# Substitutions in a minibinder for uroporphyrinogen-III C-methyltransferase

The target was uroporphyrinogen-III C-methyltransferase from the Terrabacteria group.

Target sequence: MGHVTLVGAGPGDPDLITVRGRRCIETADVIVYDHLVNPVMLEWRRDDAELVNVGKMPSHHLATQEQINALLVRLAKQGKRVARLKSGDPFVFGRGGEERQFLLGQGVPCEVVPGVTSAIAGPAAAGIPITHRDYAAQFHVITGHRKQSAKELDWSVIARLEGTVVFLMGMAQLPHIVNELLAHGKSEGTPVAVIQWATRNEQRSTVADLRHIEEAVRLGGLGSPALIVVGGVARLIDPDSPGFMPFRTPDDAAGSRDSGNRRDFGDDGMEICAGQ

Starting binder: DEYEDEEELMEKYDAYYEMGLELLKELLEEEGIDIDLDNYAVIIFFQPKKGIFYITLFDNDDDDVDDPLEFVIRPR

A model of the two together, with the target as the first chain:
């Protein structure tokens, strides 16, 4: 009897995998992965390890969760040491709980190696702390990925949450998220950041208020995969972070040149009046 | 660490999948097996060192995931 390890691969940057996660890759007989996993990690495998892509396939239907579960059981019953790579953390919107329950129910040993969830690492890659003494004593992580048959989120509750709300897998639902937050009383001025491909070379990000974030995303050309950060901390986005794309409303563009940038602040800045 | 060329590595690993898929299509044609691959989840295992493909087909219209079709394709 082999076994399955559900391995948190982290947010994308190979350096953000755990030491234990990397060791699992280095010793596995079979590595089961999808396109969300950074392919650099596959280079750590044994030279005789088998590679299995169960994610997005260019010409075929994706494997269903039931088919992936059955595959993992088959491999373990063949005596294989299976590393099932999951982006982020297996237990944070990764279906790792369901996969583990199924495997254990079939008599397959299953270990879980935690990973750094994009909910934490994504904002950090853009310089955004998800908690902050002045902005957020709490944070909430919500999935934007909903099946058509899934129960609708209670937007009246979500709109009233204090602190930071992070939506994972929410880009297809961004218009709905914005509409529901506004409809349930969230201030139009609430800061929102969107970070695409966080921690990867392709990282792009932008920030606007709730009223304008859809426009900012469109003008910036941002798409999936991305996370959405709602709350005051989003204003802390680092303008020097990789791929940051500033957004200005027409009103901002008309008169904003020096209004928010007093870079000449020597304590005694008054005696250096104007360099003029 | 030099994690450059992620795109090149992605192309490399996608090429293994595409090679396995093309070899499967050739095998099916040679053996006269009439399978519409659009109806299947095509799972391709590739062992890079030996060049062996193990292929498992799950019929998307069949709820019984315990009886997939399986193929082995070895290098010449």
């Amino acid at each position: 009897m082999g076994h399955v390890t559900l391995v948190g691969a982290g947010p994308g940057d190979p350096d953000l995998i755990t030491v234990r996660g990397r060791r699992c890759i280095e010793t596995a007989d079979v590595i089961v992965y999808d396109h969300l996993v950074n392919p650099v990690m596959l280079e750590w495998r044994r030279d005789d390890a088998e590679l299995v892509n169960v994610g997005k396939m260019p010409s075929h239907h994706l494997a269903t969760q039931e088919q992936i579960n059955a595959l993992l059981v088959r491999l373990a019953k063949q005596g294989k040491r299976v590393a099932r790579l999951k982006s982020g953390d297996p237990f944070v919107f990764g279906r790792g709980g369901e996969e583990r329950q199924f495997l254990l129910g079939q008599g397959v040993p299953c270990e879980v190696v935690p990973g750094v969830t994009s909910a934490i690492a994504g904002p950090a890659a853009a310089g955004i702390p998800i908690t902050h003494r002045d902005y957020a004593a709490q944070f909430h992580v919500i999935t934007g990925h909903r099946k058509q048959s899934a129960k609708e989120l209670d937007w009246s509750v979500i709109a009233r949450l204090e602190g930071t709300v992070v939506f994972l897998m929410g880009m297809a639902q961004l218009p709905h998220i914005v509409n529901e937050l506004l409809a349930h009383g969230k201030s139009e001025g609430t800061p929102v950041a969107v970070i695409q491909w966080a921690t990867r070379n392709e990282q792009r990000s932008t920030v606007a208020d709730l009223r304008h974030i859809e426009e900012a995303v469109r003008l910036g050309g941002l798409g999936s995969p991305a996370l959405i950060v709602v709350g005051g901390v989003a204003r802390l986005i680092d303008p020097d972070s990789p791929g940051f794309m500033p957004f200005r409303t027409p009103d901002d563009a008309a008169g904003s040149r020096d209004s928010g940038n007093r870079r000449d602040f020597g304590d005694d800045g008054m005696e250096i009046c104007a360099g003029q | 660490d030099e994690y450059e060329d992620e795109e090149e590595l992605m192309e490399k690993y996608d090429a293994y999948y595409e090679m396995g898929l093309e070899l499967l299509k050739e095998l099916l044609e040679e053996e006269g097996i009439d399978i519409d691959l659009d109806n299947y989840a095509v799972i391709i295992f590739f062992q890079p060192k030996k060049g062996i493909f193990y292929i498992t087909l799950f019929d998307n219209d069949d709820d019984d995931v315990d009886d997939p079709l399986e193929f082995v394709i070895r290098p010449r």

All structures and effects on binding were predicted by a computer model, and none was measured.

## P48→I

The loop substitution P48→I was predicted to be advantageous. Proline had only grazed the target's R45, A49 and L51, and isoleucine stayed just as peripheral, near R45 and L51. Nearby, binder F46 gained packing against target L51, while farther away binder V65 met target E66. Removing proline's backbone constraint may have let the adjoining strand settle, although the contacts at 48 itself explained little. This design became the parent sequence.

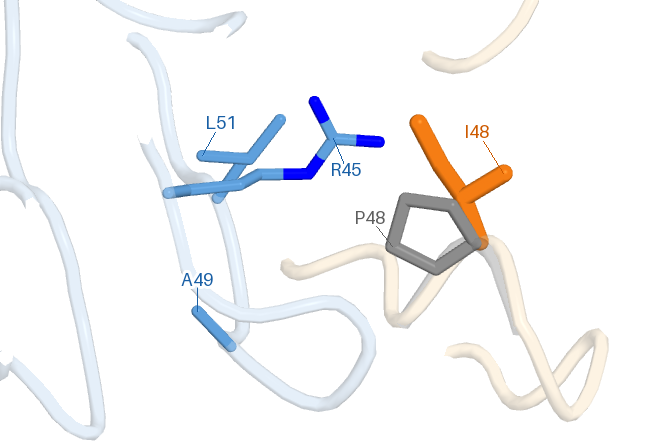
P48→I beside target R45, A49 and L51, with the old side chain in gray, the new one in orange and target residues in blue. Only one of the repeated predictions is pictured each time, with dashes for its possible hydrogen bonds; the text follows the consensus of the predictions, so the two can differ.

## M10→E/Y17→W

With M10→E/Y17→W, both in the first helix, the binder was more likely to bind, by the model. Glutamate gave up most of methionine's contact with target P39. Tyrosine had rested on target M57, whereas tryptophan spread across K56, M57 and P58, and binder A41 also came against target A63. The larger ring's coverage of this target loop seemed the likelier cause, but the substitutions were not separated. Both were carried forward.

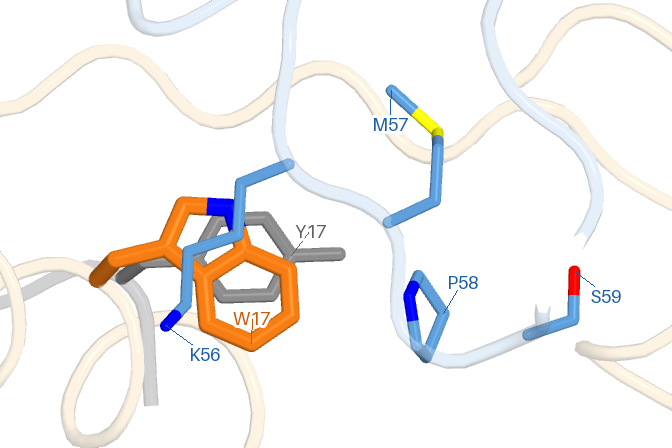
Y17→W with target K56, M57, P58 and S59.

## I48→E/F58→E

I48→E/F58→E was computed to be strongly unfavorable. In the parent sequence, I48 had lain at the rim, and F58, on the second strand, had packed against Q67 and A70 of a target helix. The model could not place the new design reliably, so there were no new contacts to read. Swapping an interface ring for a carboxylate was a plausible cause, though the charge at 48 could also have contributed. Neither was kept.

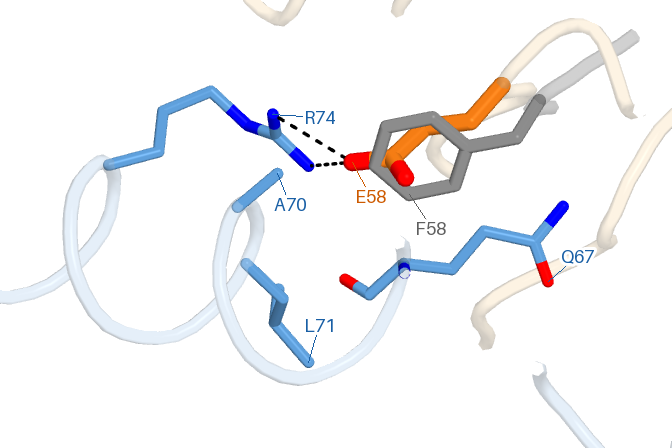
F58→E with target Q67, A70, L71 and R74.

## I43→F/F45→N

In the first strand, I43→F/F45→N was predicted to be advantageous. Isoleucine had reached only target L71, but phenylalanine fitted among V52, V54, M57, A63, Q67, I68 and L71, a largely hydrophobic pocket well suited to a ring. At 45, asparagine lost the old ring's packing on target V30, L71 and L75, kept V52, and hydrogen-bonded to E50. A salt bridge from binder D14 to target K56 also disappeared. Filling the pocket probably outweighed these losses, although neither substitution was made alone. The pair entered the parent sequence.

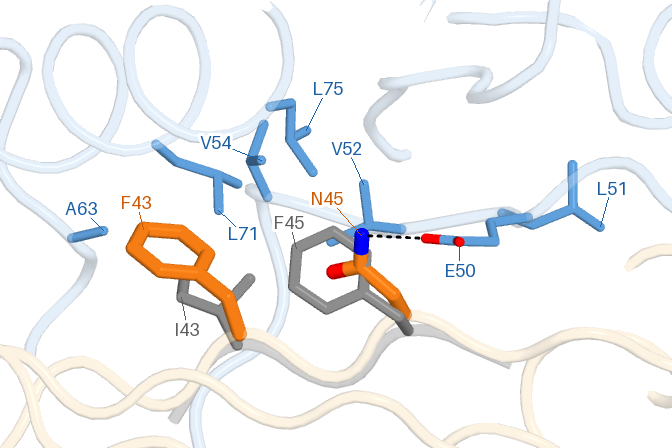
I43→F/F45→N with target E50, L51, V52, V54, A63, L71 and L75.

## D38→S/N45→D

D38→S/N45→D was tolerated in the prediction, with no clear gain or loss. In the loop, serine retained only a trace of aspartate's contact with target S59. D45 still lay against target E50 and V52, but the hydrogen bond to E50 gave way to a meeting of negative charges. That bond therefore seemed dispensable. The parent sequence was retained.

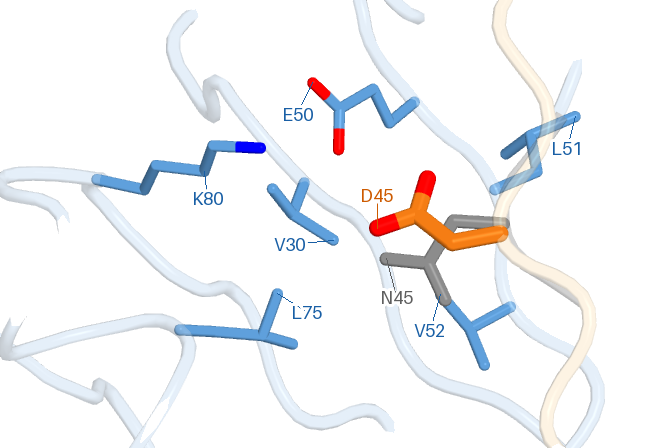
N45→D with target V30, E50, L51, V52, L75 and K80.

## D14→N

The model found D14→N neutral. This first-helix aspartate had leaned on target K56, and asparagine scarcely reached it. With the salt bridge already absent from the parent sequence, the charge presumably had little to contribute. D14 stayed.

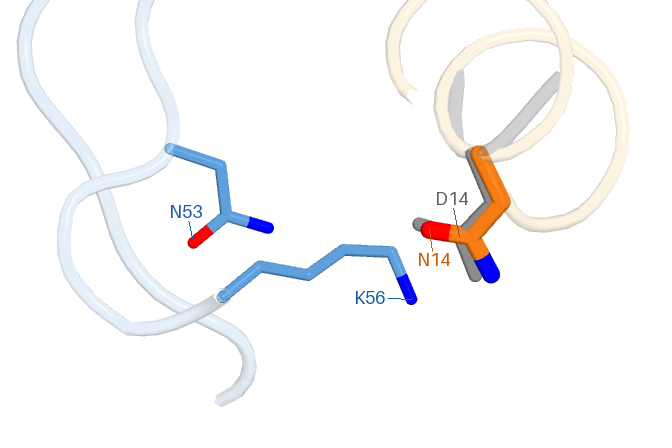
D14→N near target N53 and K56.

## I44→L

Predicted binding was essentially unchanged by I44→L. Both side chains only skimmed target L51 and V52, with isoleucine also near N53, so this strand position probably offered little to gain. Elsewhere, the bridge from binder D14 to target K56 returned, and binder F46 lost its packing on target L51. The substitution was not adopted.

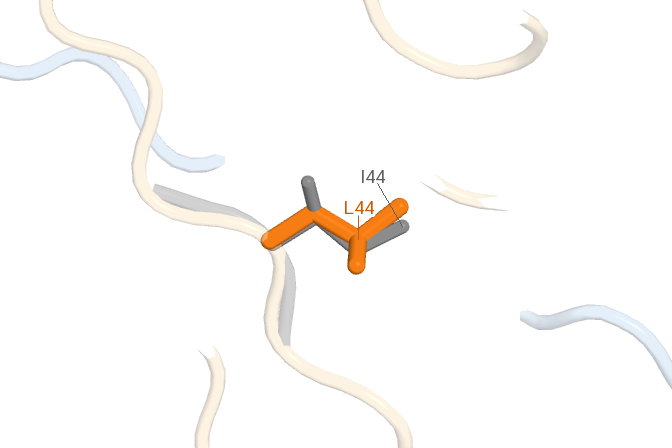
I44→L, with no target residue close enough to be drawn.

## Y13→H/F43→L

Y13→H/F43→L was predicted to be damaging. In the first helix, histidine preserved tyrosine's packing on target L42 and L51 and its hydrogen bond to E43, but lost the contact with P39 and the hydrogen bond to R45. In the pocket, leucine held only target V54, M57 and L71. The salt bridge from binder K12 to target E43 also broke. Both smaller side chains covered less of the target, and either could have caused the decline. The parent sequence kept Y13 and F43.

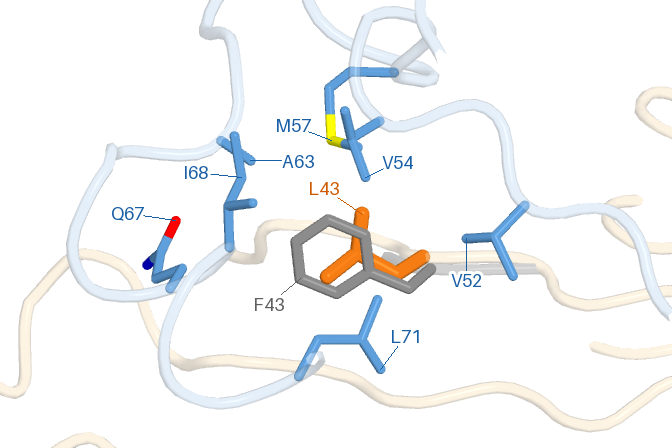
F43→L among target V52, V54, M57, A63, Q67, I68 and L71.

## E10→Q/V42→I

E10→Q/V42→I was computed to be neither favorable nor unfavorable. Glutamine remained as marginal to target P39 as glutamate had been. On the strand, isoleucine met target P58 just as valine had, its extra carbon finding no new partner. Neither was carried forward.

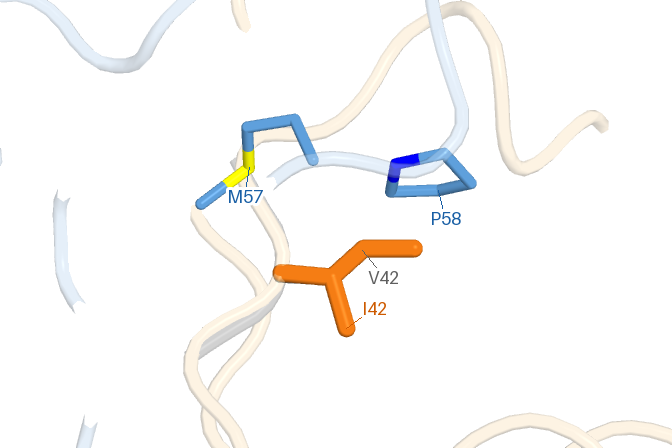
V42→I beside target M57 and P58.

## N45→M

The N45→M design was about as likely to bind as the parent sequence, by the model. Methionine gave up the hydrogen bond to target E50, still packed on E50 and V52, and extended to V30 and L75. Added hydrophobic contact may have offset the lost bond, or the position may simply have mattered little. N45 was retained.

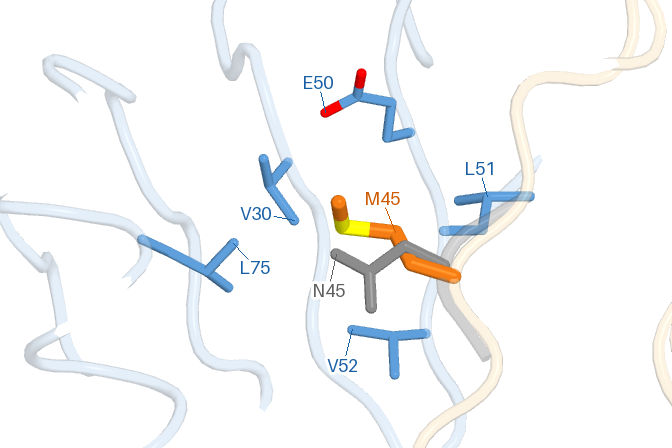
N45→M with target V30, E50, L51, V52 and L75.

## L21→V/F46→L

The model treated L21→V/F46→L as tolerated, without benefit. Valine, in the first helix, still touched target P58. L46 lost the ring's packing on target L51 but preserved the backbone hydrogen bond to it, a strand pairing that does not need an aromatic side chain. The parent sequence stood.

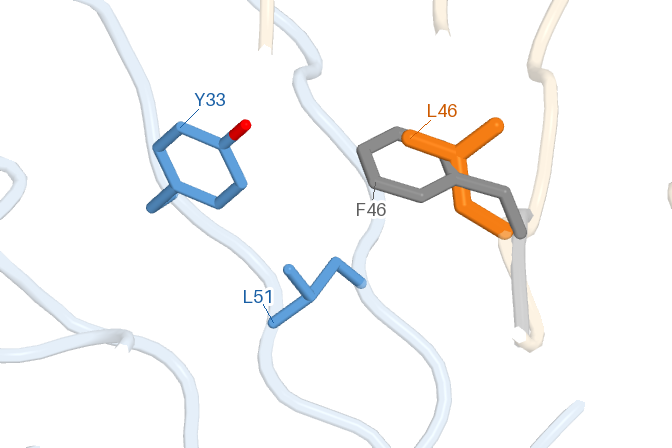
F46→L near target Y33 and L51.

## A41→S/N45→L

A41→S/N45→L had no clear predicted effect. Alanine, on the first strand, had packed on target A63 and Q67; serine kept A63 and hydrogen-bonded to H61 and Q67. Leucine left target E50 and packed on V52 and L75, while binder F58 lost target L71. The new hydrogen bonds may merely have replaced ones to water. Both substitutions were set aside.

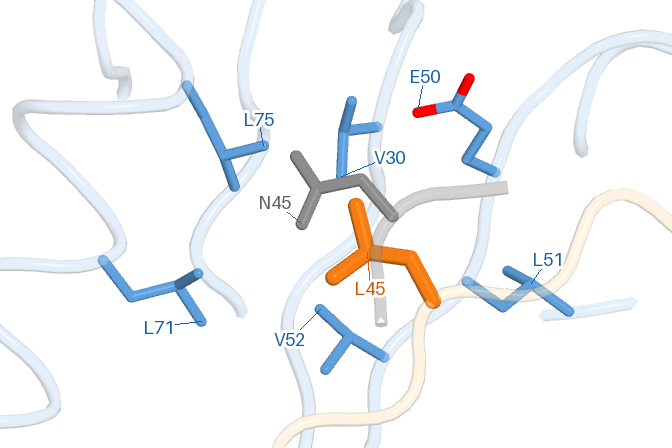
N45→L with target V30, E50, L51, V52, L71 and L75.

## L21→F

L21→F was also computed to be neutral. Like leucine and valine, phenylalanine reached only target P58, suggesting that extra bulk had nothing more to cover. A new salt bridge from binder E18 to target K56 brought no evident benefit. L21 remained.

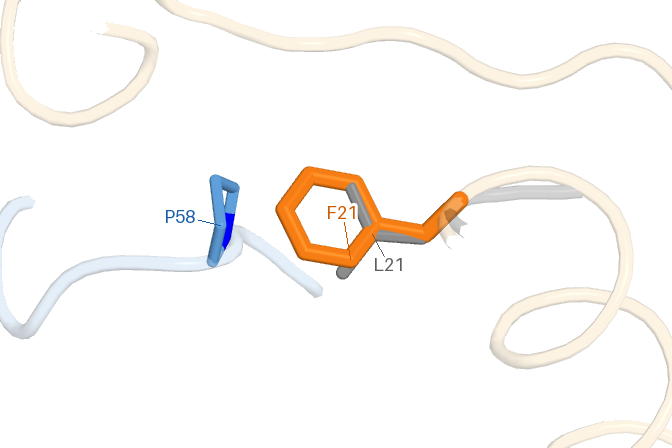
L21→F beside target P58, with the old binder laid onto the new pose.

## Y3→E/A41→S

By the model, Y3→E/A41→S left the likelihood of binding much the same. Near the N-terminus, tyrosine had only brushed target P14, and glutamate found no lasting partner. S41 again packed on target A63 and hydrogen-bonded to Q67, and binder F58 again lost target L71, so gains and losses may have cancelled. The parent sequence was unchanged.

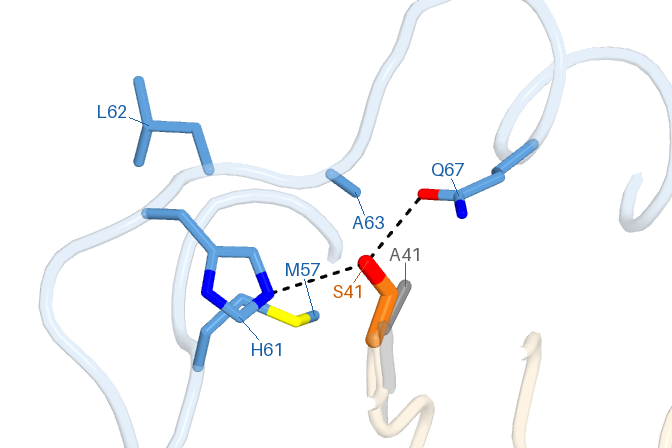
A41→S with target M57, H61, L62, A63 and Q67.

## D38→E/F46→I

D38→E/F46→I was predicted to be tolerated but no better. Glutamate lay against target S59 as aspartate had. Isoleucine, like leucine before it, kept the backbone bond to target L51 without the side-chain packing, again suggesting that the ring was expendable. Neither was kept.

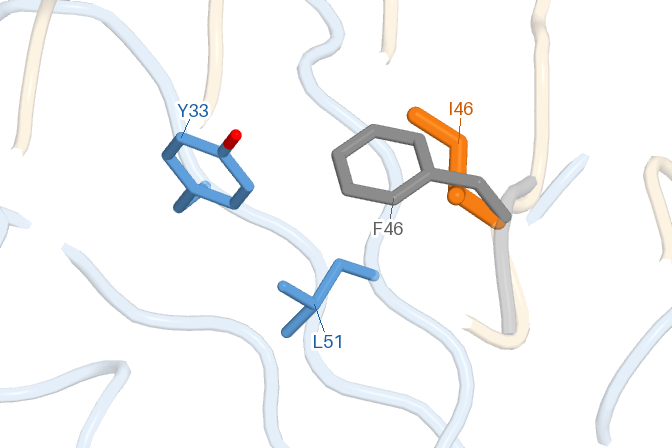
F46→I near target Y33 and L51.

## The resulting binder and what the target favors

The best design carried M10→E/Y17→W/I43→F/F45→N/P48→I. It was far more likely to bind than the starting binder, by the model, and its interface was predicted with confidence.

Final binder: DEYEDEEELEEKYDAYWEMGLELLKELLEEEGIDIDLDNYAVFINFQIKKGIFYITLFDNDDDDVDDPLEFVIRPR

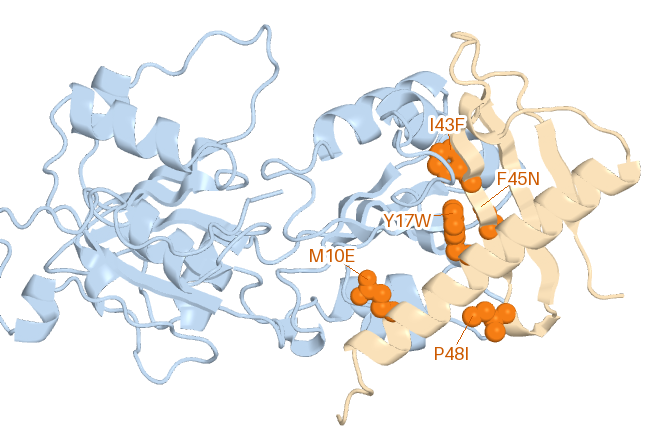
The final complex, with the target in pale blue, the binder in pale orange and side chains that differ from the start as orange spheres.

The predictions favored aromatic side chains at four binder positions: F43 in the pocket between the target's V52 strand and L71 helix, W17 across target K56 to P58, Y13 against target P39, L42, E43 and R45, and F58 on target Q67, A70 and L71. Each was changed only alongside another substitution, so their individual roles remained inferences. Isoleucine was favored over proline at 48, and the backbone bond from 46 to target L51 persisted with each hydrophobic side chain tried. Salt bridges from binder E6, K12, K49 and E70 to target R200, E43, D47 and R74, respectively, were present but never tested directly.

Position 45 accepted polar, acidic and aliphatic residues, and the later substitutions at 3, 10, 14, 21, 38, 41, 42 and 44 made little predicted difference. The model chiefly argued against shrinking Y13 and F43 together, or placing glutamates at both 48 and 58.